# Designing a nanobody against an ArsR family regulator

The site on this ArsR family transcriptional regulator from Thermoprotei posed a mixed chemical problem. Its largely helical surface set leucines, valines and tyrosines among charged side chains, so a binder had to cover nonpolar patches while accommodating the polar groups beside them. Every structure and binding effect described here was computed, and none was measured.

Target sequence, possibly one domain of the protein: MSVLLTSRGRYKILKVIYDYGEVNISRIARETGLNYSYVRKYLNELKSAGIVNERIFGRAKMYSINYTSSKALLVRDLLKVLDEVES

Starting nanobody (VHH): QVQLQESGGGLVQPGGSLRLSCAASGSTSSIDVEGWYRQAPGKQRELVAAIDSDGNTYYADSVKGRFTISRDNAKNTVYLQMNSLKPEDTAVYYCTALSTSELELYWGQGTQVTVSS

Predicted structure:
Amino acid sequence: MSVLLTSRGRYKILKVIYDYGEVNISRIARETGLNYSYVRKYLNELKSAGIVNERIFGRAKMYSINYTSSKALLVRDLLKVLDEVES
Amino acid sequence: QVQLQESGGGLVQPGGSLRLSCAASGSTSSIDVEGWYRQAPGKQRELVAAIDSDGNTYYADSVKGRFTISRDNAKNTVYLQMNSLKPEDTAVYYCTALSTSELELYWGQGTQVTVSS
């Protein structure tokens, strides 16, 4: 059954990008365990919102946090609810 | 489009308690995380506490054991119970809400908390 991208899934995608600094979509999908096409769709939304930058390196698309965006920094703070160090 | 309204701030003596409320209105169904920031004059804004739609919570080390965040889904209201207040808790407290699906961050106007003898 197809599973819609949940808020926890969206949190995990964001956290992988913040933790790695720069990362390709295949690594994000593996680290999160989420469906590749759902990850791709959300990455496009993040890019359109200015939260991540996309850089093409050869055939790979790399995603990194847009640190010039105050929204991206505030999102990082609020994602602390998923911080395993706190549990 | 979400509006956040804080209430419950005020002047309290050290050791006292206050309960802040943050009522959300508008298109609230997509909100995933709600939280409280505070900012004292001349200091950086600090995330104090946060709660997500599953009930997971976060607290800054400076407030652990003294502050409790909770949510009333029926009222679309988030609370911050602040106990054992200290002068260093003096700040403007801002409610905030995040929608990870809409990629929108919402802020309240802020409510002043002053802890002074």
């Amino acid at each position: 059954m197809s599973v819609l991208l949940t808020s926890r899934g969206r949190y995990k995608i964001l956290k992988v990008i913040y933790d790695y600094g720069e990362v390709n979509i295949s690594r994000i999908a593996r680290e999160t365990g989420l469906n590749y096409s759902y990850v791709r769709k959300y990455l496009n939304e993040l890019k359109s919102a200015g939260i991540v930058n996309e850089r093409i390196f050869g055939r790979a698309k790399m995603y990194s946090i847009n640190y010039t965006s105050s929204k991206a920094l505030l999102v990082r703070d609020l994602l602390k609810v998923l911080d395993e160090v706190e549990s | 489009q979400v509006q956040l309204q804080e209430s419950g701030g005020g002047l309290v003596q050290p050791g006292g308690s206050l309960r802040l409320s943050c009522a959300a209105s508008g298109s609230t169904s997509s909100i995933d995380v709600e939280g409280w920031y505070r900012q004292a004059p001349g200091k950086q804004r600090e995330l104090v506490a946060a709660i997500d739609s599953d009930g997971n919570t976060y607290y800054a080390d400076s407030v652990k054991g003294r502050f409790t965040i909770s949510r009333d889904n029926a009222k679309n209201t988030v609370y911050l119970q602040m106990n054992s207040l200290k002068p260093e808790d003096t700040a403007v407290y801002y409610c905030t809400a995040l929608s990870t699906s809409e990629l929108e961050l919402y802020w309240g106007q802020g409510t002043q908390v002053t802890v002074s003898s």

Residues are numbered sequentially along each chain, without an antibody numbering scheme. All mutations were in the binder, and each variant was compared with the parent sequence, meaning the best design up to that point.

## 1. D52M

D52, in CDR2, packed against the target's Y11 and V81. In this binder, D52M was predicted to reduce binding sharply. The variant had no reliable pose, so contacts could not explain the loss, and it was dropped.

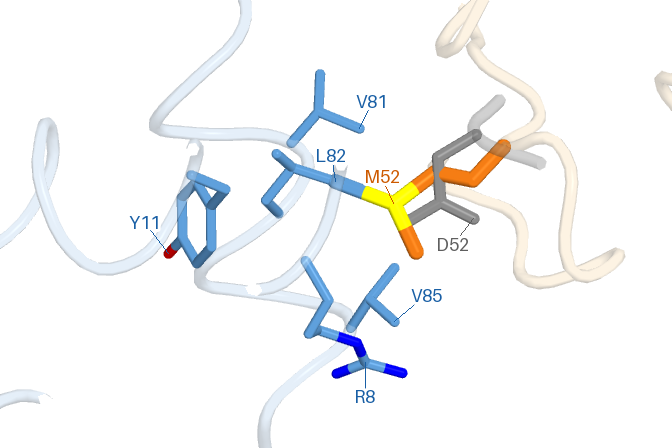
D52M near target Y11 and V81, with the old side chain in gray, the new one in orange and target residues in blue. Each close-up shows one of several predicted models, with close polar atoms joined by dashes; the text goes by what most predictions agree on, which may be fewer bonds.

## 2. L103D

L103, in CDR3, lay against target Y42, E45, L46 and A49, and its backbone hydrogen-bonded to target K71. The computed effect of L103D was unfavorable for binding. No dependable pose emerged, but a carboxylate probably suited this largely nonpolar pocket poorly, especially beside the target's E45. Leucine stayed.

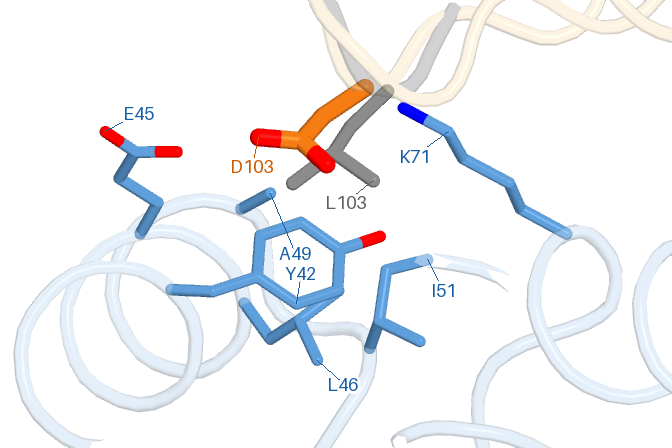
L103D with target Y42, E45, L46, A49 and K71.

## 3. L98F

L98, in CDR3, rested on target V75 and L78. The model indicated that L98F strengthened the interface, and it entered the parent sequence. The ring packed only on V75. Binder Y37 traded its hydrogen bond to target D77 for one to the backbone of target L74, and binder V33 left target Y11. A larger hydrophobe may have fitted better, though the contacts showed no obvious gain.

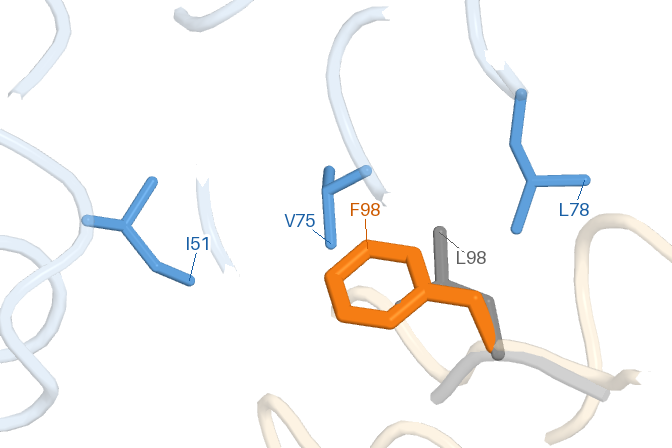
L98F with target I51, V75 and L78.

## 4. D52L

D52 now packed only on target V81. Against the parent sequence, D52L was computed to be negative for binding and was discarded. Leucine kept that contact. Binder D32 gained a salt bridge with target R10 and binder Y37 returned to target D77, but framework R45 and L47 lost their packing on target L74 and L78, respectively. The added hydrophobicity apparently bought nothing locally.

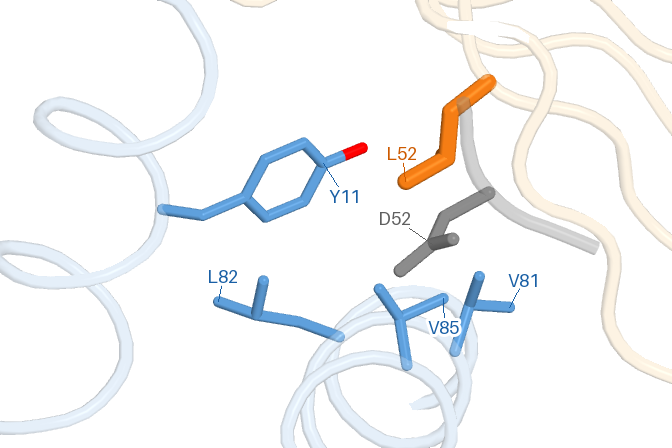
D52L with target Y11, V81 and L82.

## 5. S101P

S101, in CDR3, lay against target R10. The predicted verdict on S101P was an impaired binder, so serine remained. Proline only grazed R10, and the neighboring binder T100 lost its hydrogen bond to that arginine. Proline's constrained backbone may have distorted the loop.

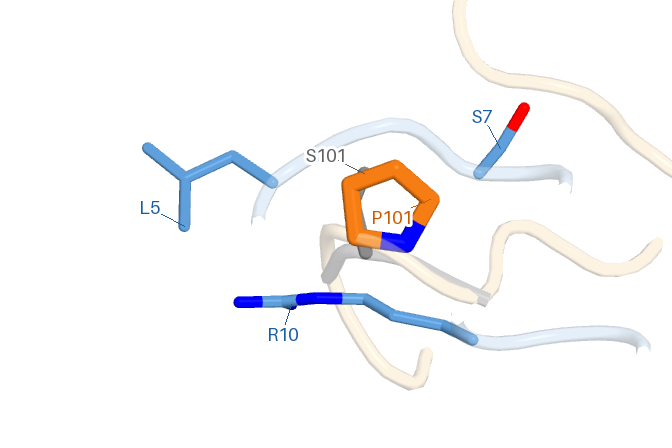
S101P with target L5, S7 and R10.

## 6. S101R/L105F

In CDR3, S101 contacted target R10 and L105 contacted target L74. Together, S101R/L105F boosted predicted binding, and both were carried forward. R101 still packed on R10, while F105 spread across target K71, L74, V75 and L78. Binder F98 reached target L78 and binder Y37 settled on target D77, although binder R45 and T96 lost contacts. Broader nonpolar coverage was a plausible cause, but this variant could not separate the mutations.

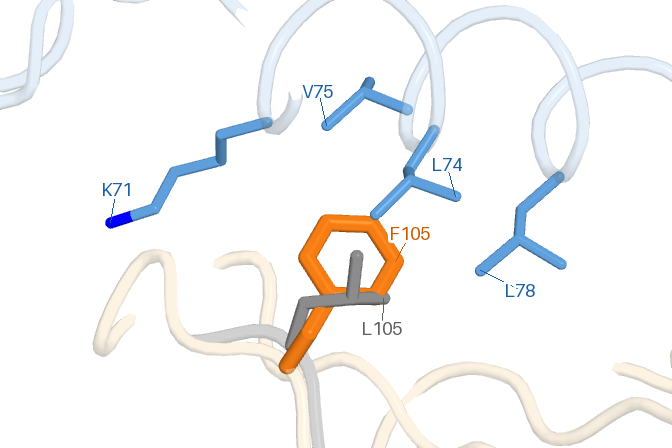
L105F with target K71, L74, V75 and L78.

## 7. D52Y

In this parent, D52 formed a salt bridge with target R8 and packed on target Y11 and V81. The modelled effect of D52Y was unfavorable for binding, and aspartate was retained. Tyrosine kept the packing and hydrogen-bonded to the backbone of target L78, while binder D32 gained contact with target S7. These gains may not have repaid the lost salt bridge.

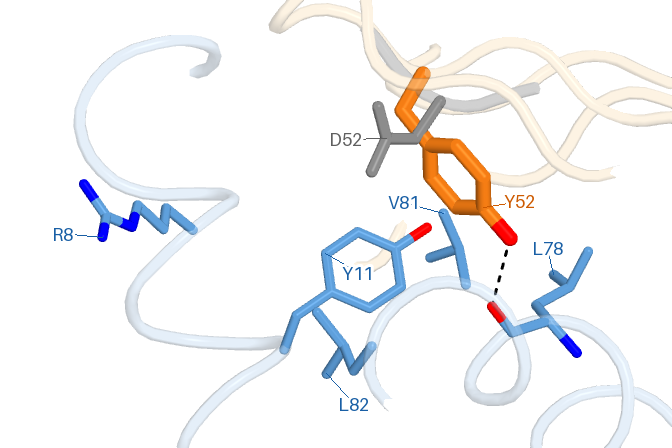
D52Y with target R8, Y11, L78 and V81.

## 8. Y58W

Y58, in CDR2, packed on target K80 and V81. In the model, Y58W left the interface about as strong as before, and it was not adopted. Tryptophan kept those contacts and added packing and a hydrogen bond with target E84, which suggested that extra contact at this edge was worth little.

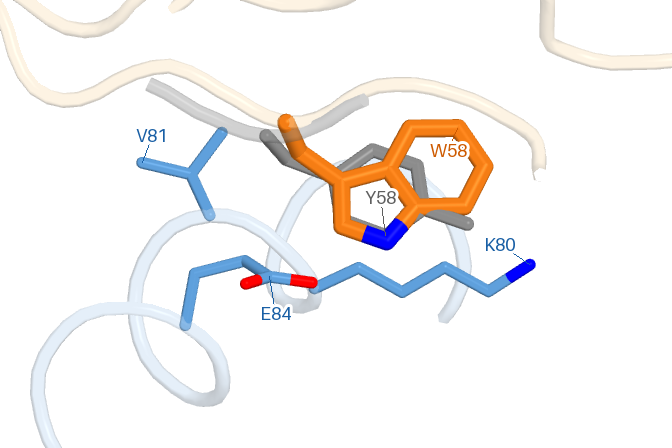
Y58W with target K80, V81 and E84.

## 9. Y58G

Y58G removed the side chain that lay on target K80 and V81. Compared with the parent sequence, the computed outcome was positive for binding, and glycine was kept. G58 only brushed target V81 and L82. However, binder L47 now packed on V81 and binder A50 on L82, while D52 left V81. Removing the ring probably let the nanobody's body settle more closely against this helix.

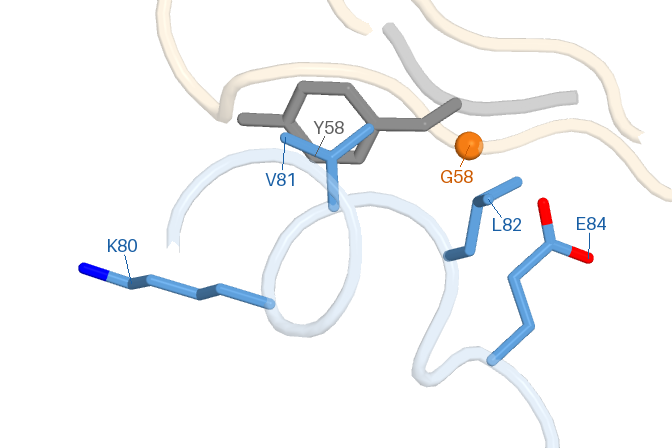
Y58G with target K80, V81, L82 and E84.

## 10. T57E

T57, in CDR2, made only glancing contact with target L82 and E84. T57E was predicted to give an equivalent binder, so threonine stayed. Glutamate merely skimmed L82, suggesting that the position was too peripheral for its charge to matter.

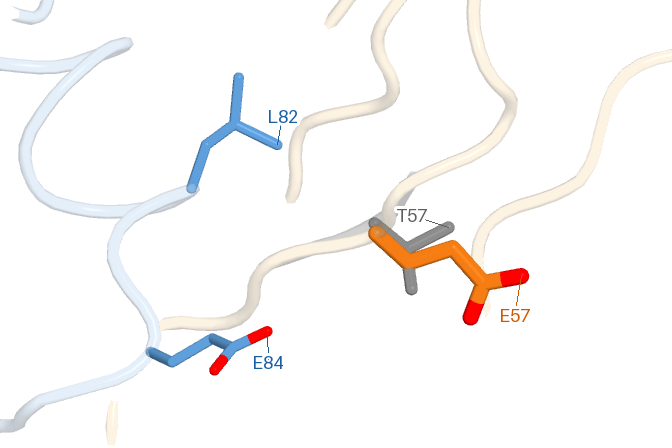
T57E with target L82 and E84.

## 11. G58K/Y59F

In CDR2, G58 lightly touched target V81 and L82, and Y59 lightly touched V81. In this binder, G58K/Y59F greatly reduced predicted binding and was rejected. K58 packed on target V81 and E84, F59 made no lasting contact, and binder L47 lost target D77. Restored bulk at 58 may have hindered close approach, though the share of Y59F was unknown.

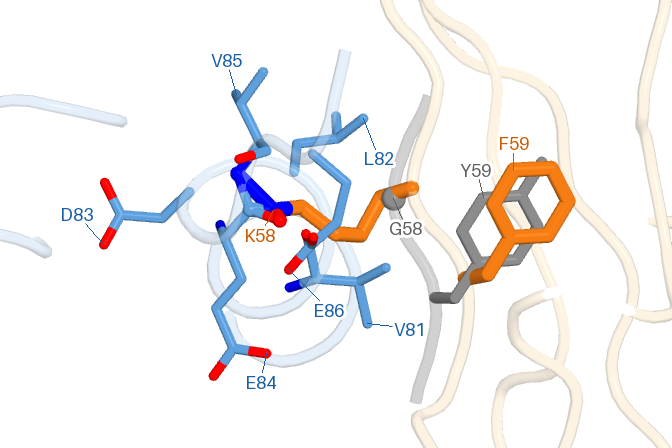
G58K/Y59F with target V81, L82 and E84.

## 12. F105Y

F105 covered target K71, L74, V75 and L78. The predicted effect of F105Y was unfavorable for binding, and phenylalanine remained. Tyrosine gained a hydrogen bond to the backbone of L74 but lost the packing on K71. That bond probably did not offset the cost of placing a hydroxyl in a nonpolar patch.

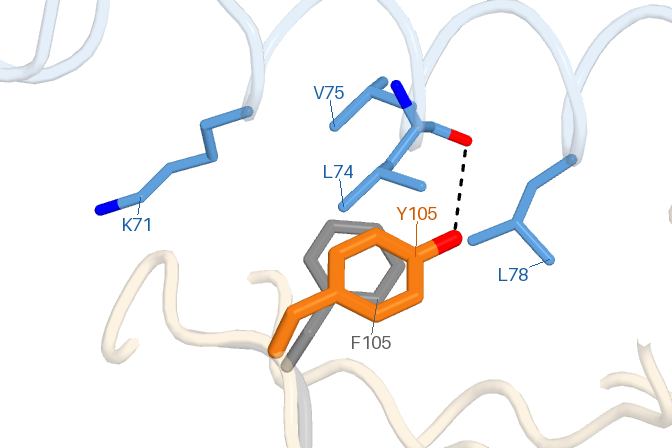
F105Y with target K71, L74, V75 and L78.

## 13. T100D/F105M

T100, in CDR3, packed on and hydrogen-bonded to target R10, and its backbone bonded to target Y42. F105 lay on target K71, L74, V75 and L78. The model indicated that T100D/F105M severely weakened the interface, and neither mutation was kept.

The pose shifted. D100 formed a salt bridge with R10 but lost the Y42 bond, and M105 packed on target S70, K71 and L74, abandoning V75 and L78. Binder V33 reached target L82, but binder R101 left R10 and binder D32 lost its bond to target S7. Either mutation could have driven the loss, which the new salt bridge did not prevent.

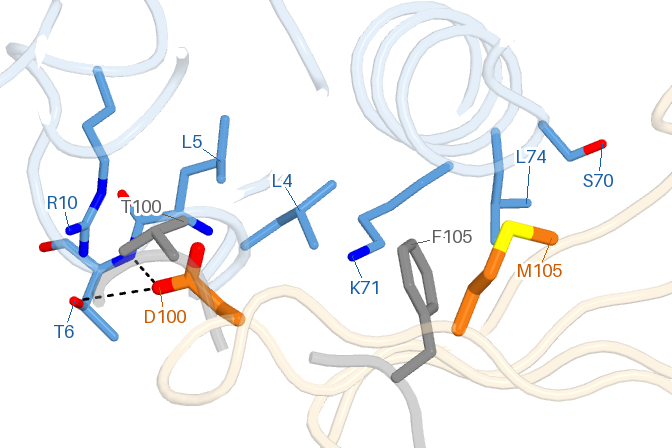
T100D/F105M with target R10, S70, K71 and L74.

## 14. R101S

R101 packed on target R10, and R101S restored the starting residue. Relative to the parent sequence, the computed outcome was negative for binding, so arginine stayed. Serine scarcely reached R10. Arginine therefore seemed to contribute in its own right, perhaps because its long side chain could lie along R10 despite their like charges.

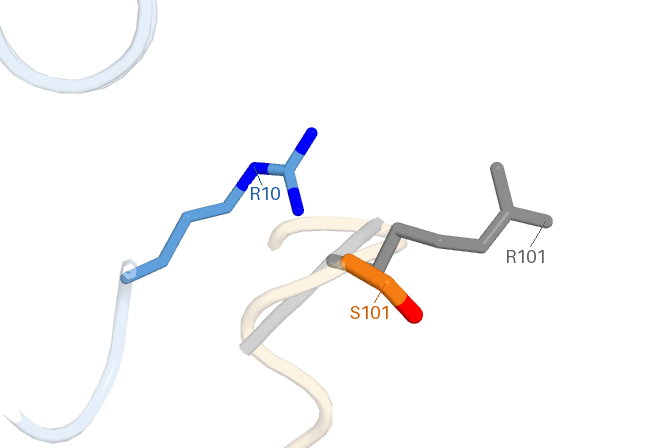
R101S with target R10.

## 15. D52Y

D52 by now made only faint contact with target L82. The predicted verdict on D52Y was an improved binder, and it joined the parent sequence. Tyrosine hydrogen-bonded to the side chain and backbone of target S7 and packed on target Y11 and L82. Binder D32 also regained its salt bridge with target R10.

This parent differed from that of variant 7 only by Y58G. That change apparently left aspartate with no salt bridge to lose and let tyrosine take up a more productive position.

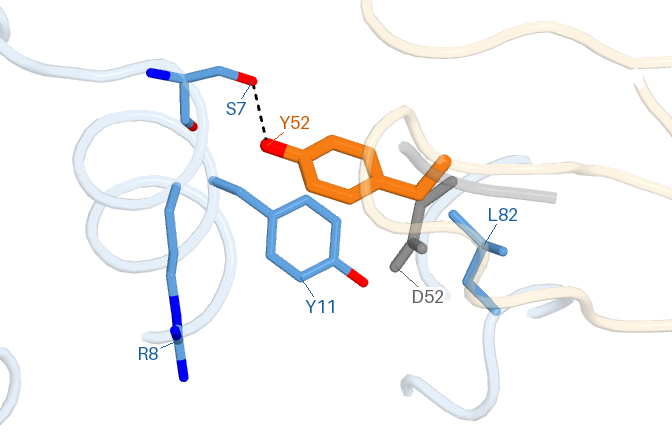
D52Y with target S7, R8, Y11 and L82.

## 16. T100L

T100 packed on and hydrogen-bonded to target R10, with its backbone bonded to target Y42. In this binder, T100L did not appreciably alter predicted binding and was not adopted. Leucine kept the backbone bond and packed on target R10 and Y11. It lost the hydrogen bond to R10, and binder D32 lost its R10 salt bridge and its packing on target S7. New packing seemed to balance the lost polar contacts.

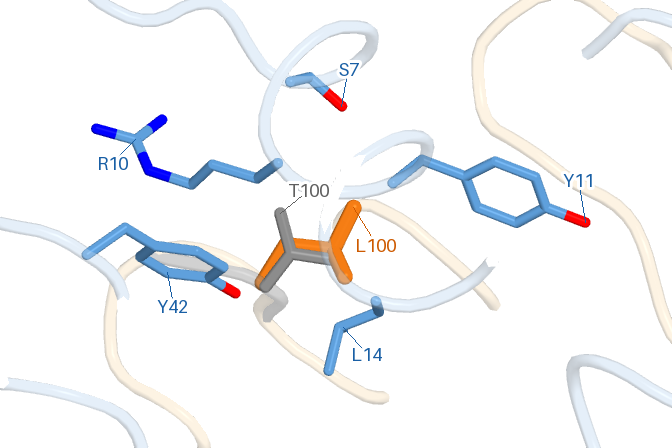
T100L with target S7, R10, Y11 and Y42.

## The best design

The best design carried D52Y/Y58G/L98F/S101R/L105F. It was predicted to bind far better than the starting nanobody, and its interface was modelled with confidence.

Final sequence: QVQLQESGGGLVQPGGSLRLSCAASGSTSSIDVEGWYRQAPGKQRELVAAIYSDGNTGYADSVKGRFTISRDNAKNTVYLQMNSLKPEDTAVYYCTAFSTRELEFYWGQGTQVTVSS

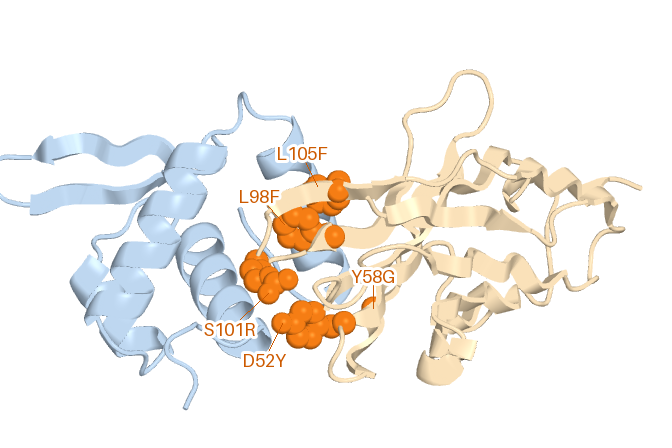
The final complex, with the target in pale blue, the binder in pale orange and the side chains that differ from the start as orange spheres.

## What this target wants from a binder

The predictions favored a hydrophobic core over target L74, V75 and L78, covered by binder F98 and F105 and flanked by framework Y37, L47 and W107. Binder L103 occupied the neighboring pocket of target Y42, E45, L46, A49 and I51. Around target S7 and R10, the favored design used binder D32 for a salt bridge, R101 for packing, and threonine at 100, where leucine did about as well. In CDR2, the predictions favored glycine at 58 and, only alongside it, tyrosine at 52 to link target S7, Y11 and L82.

They disfavored aspartate at binder position 103, a ring hydroxyl at 105, and proline or serine at 101. Methionine and leucine at 52 also fared poorly, though both were tried only with Y58 present. G58K/Y59F and T100D/F105M were strongly disfavored as pairs. An added hydrogen bond or salt bridge did not reliably improve predicted binding, and a mutation rejected in one parent could be worth retesting once a nearby residue had changed.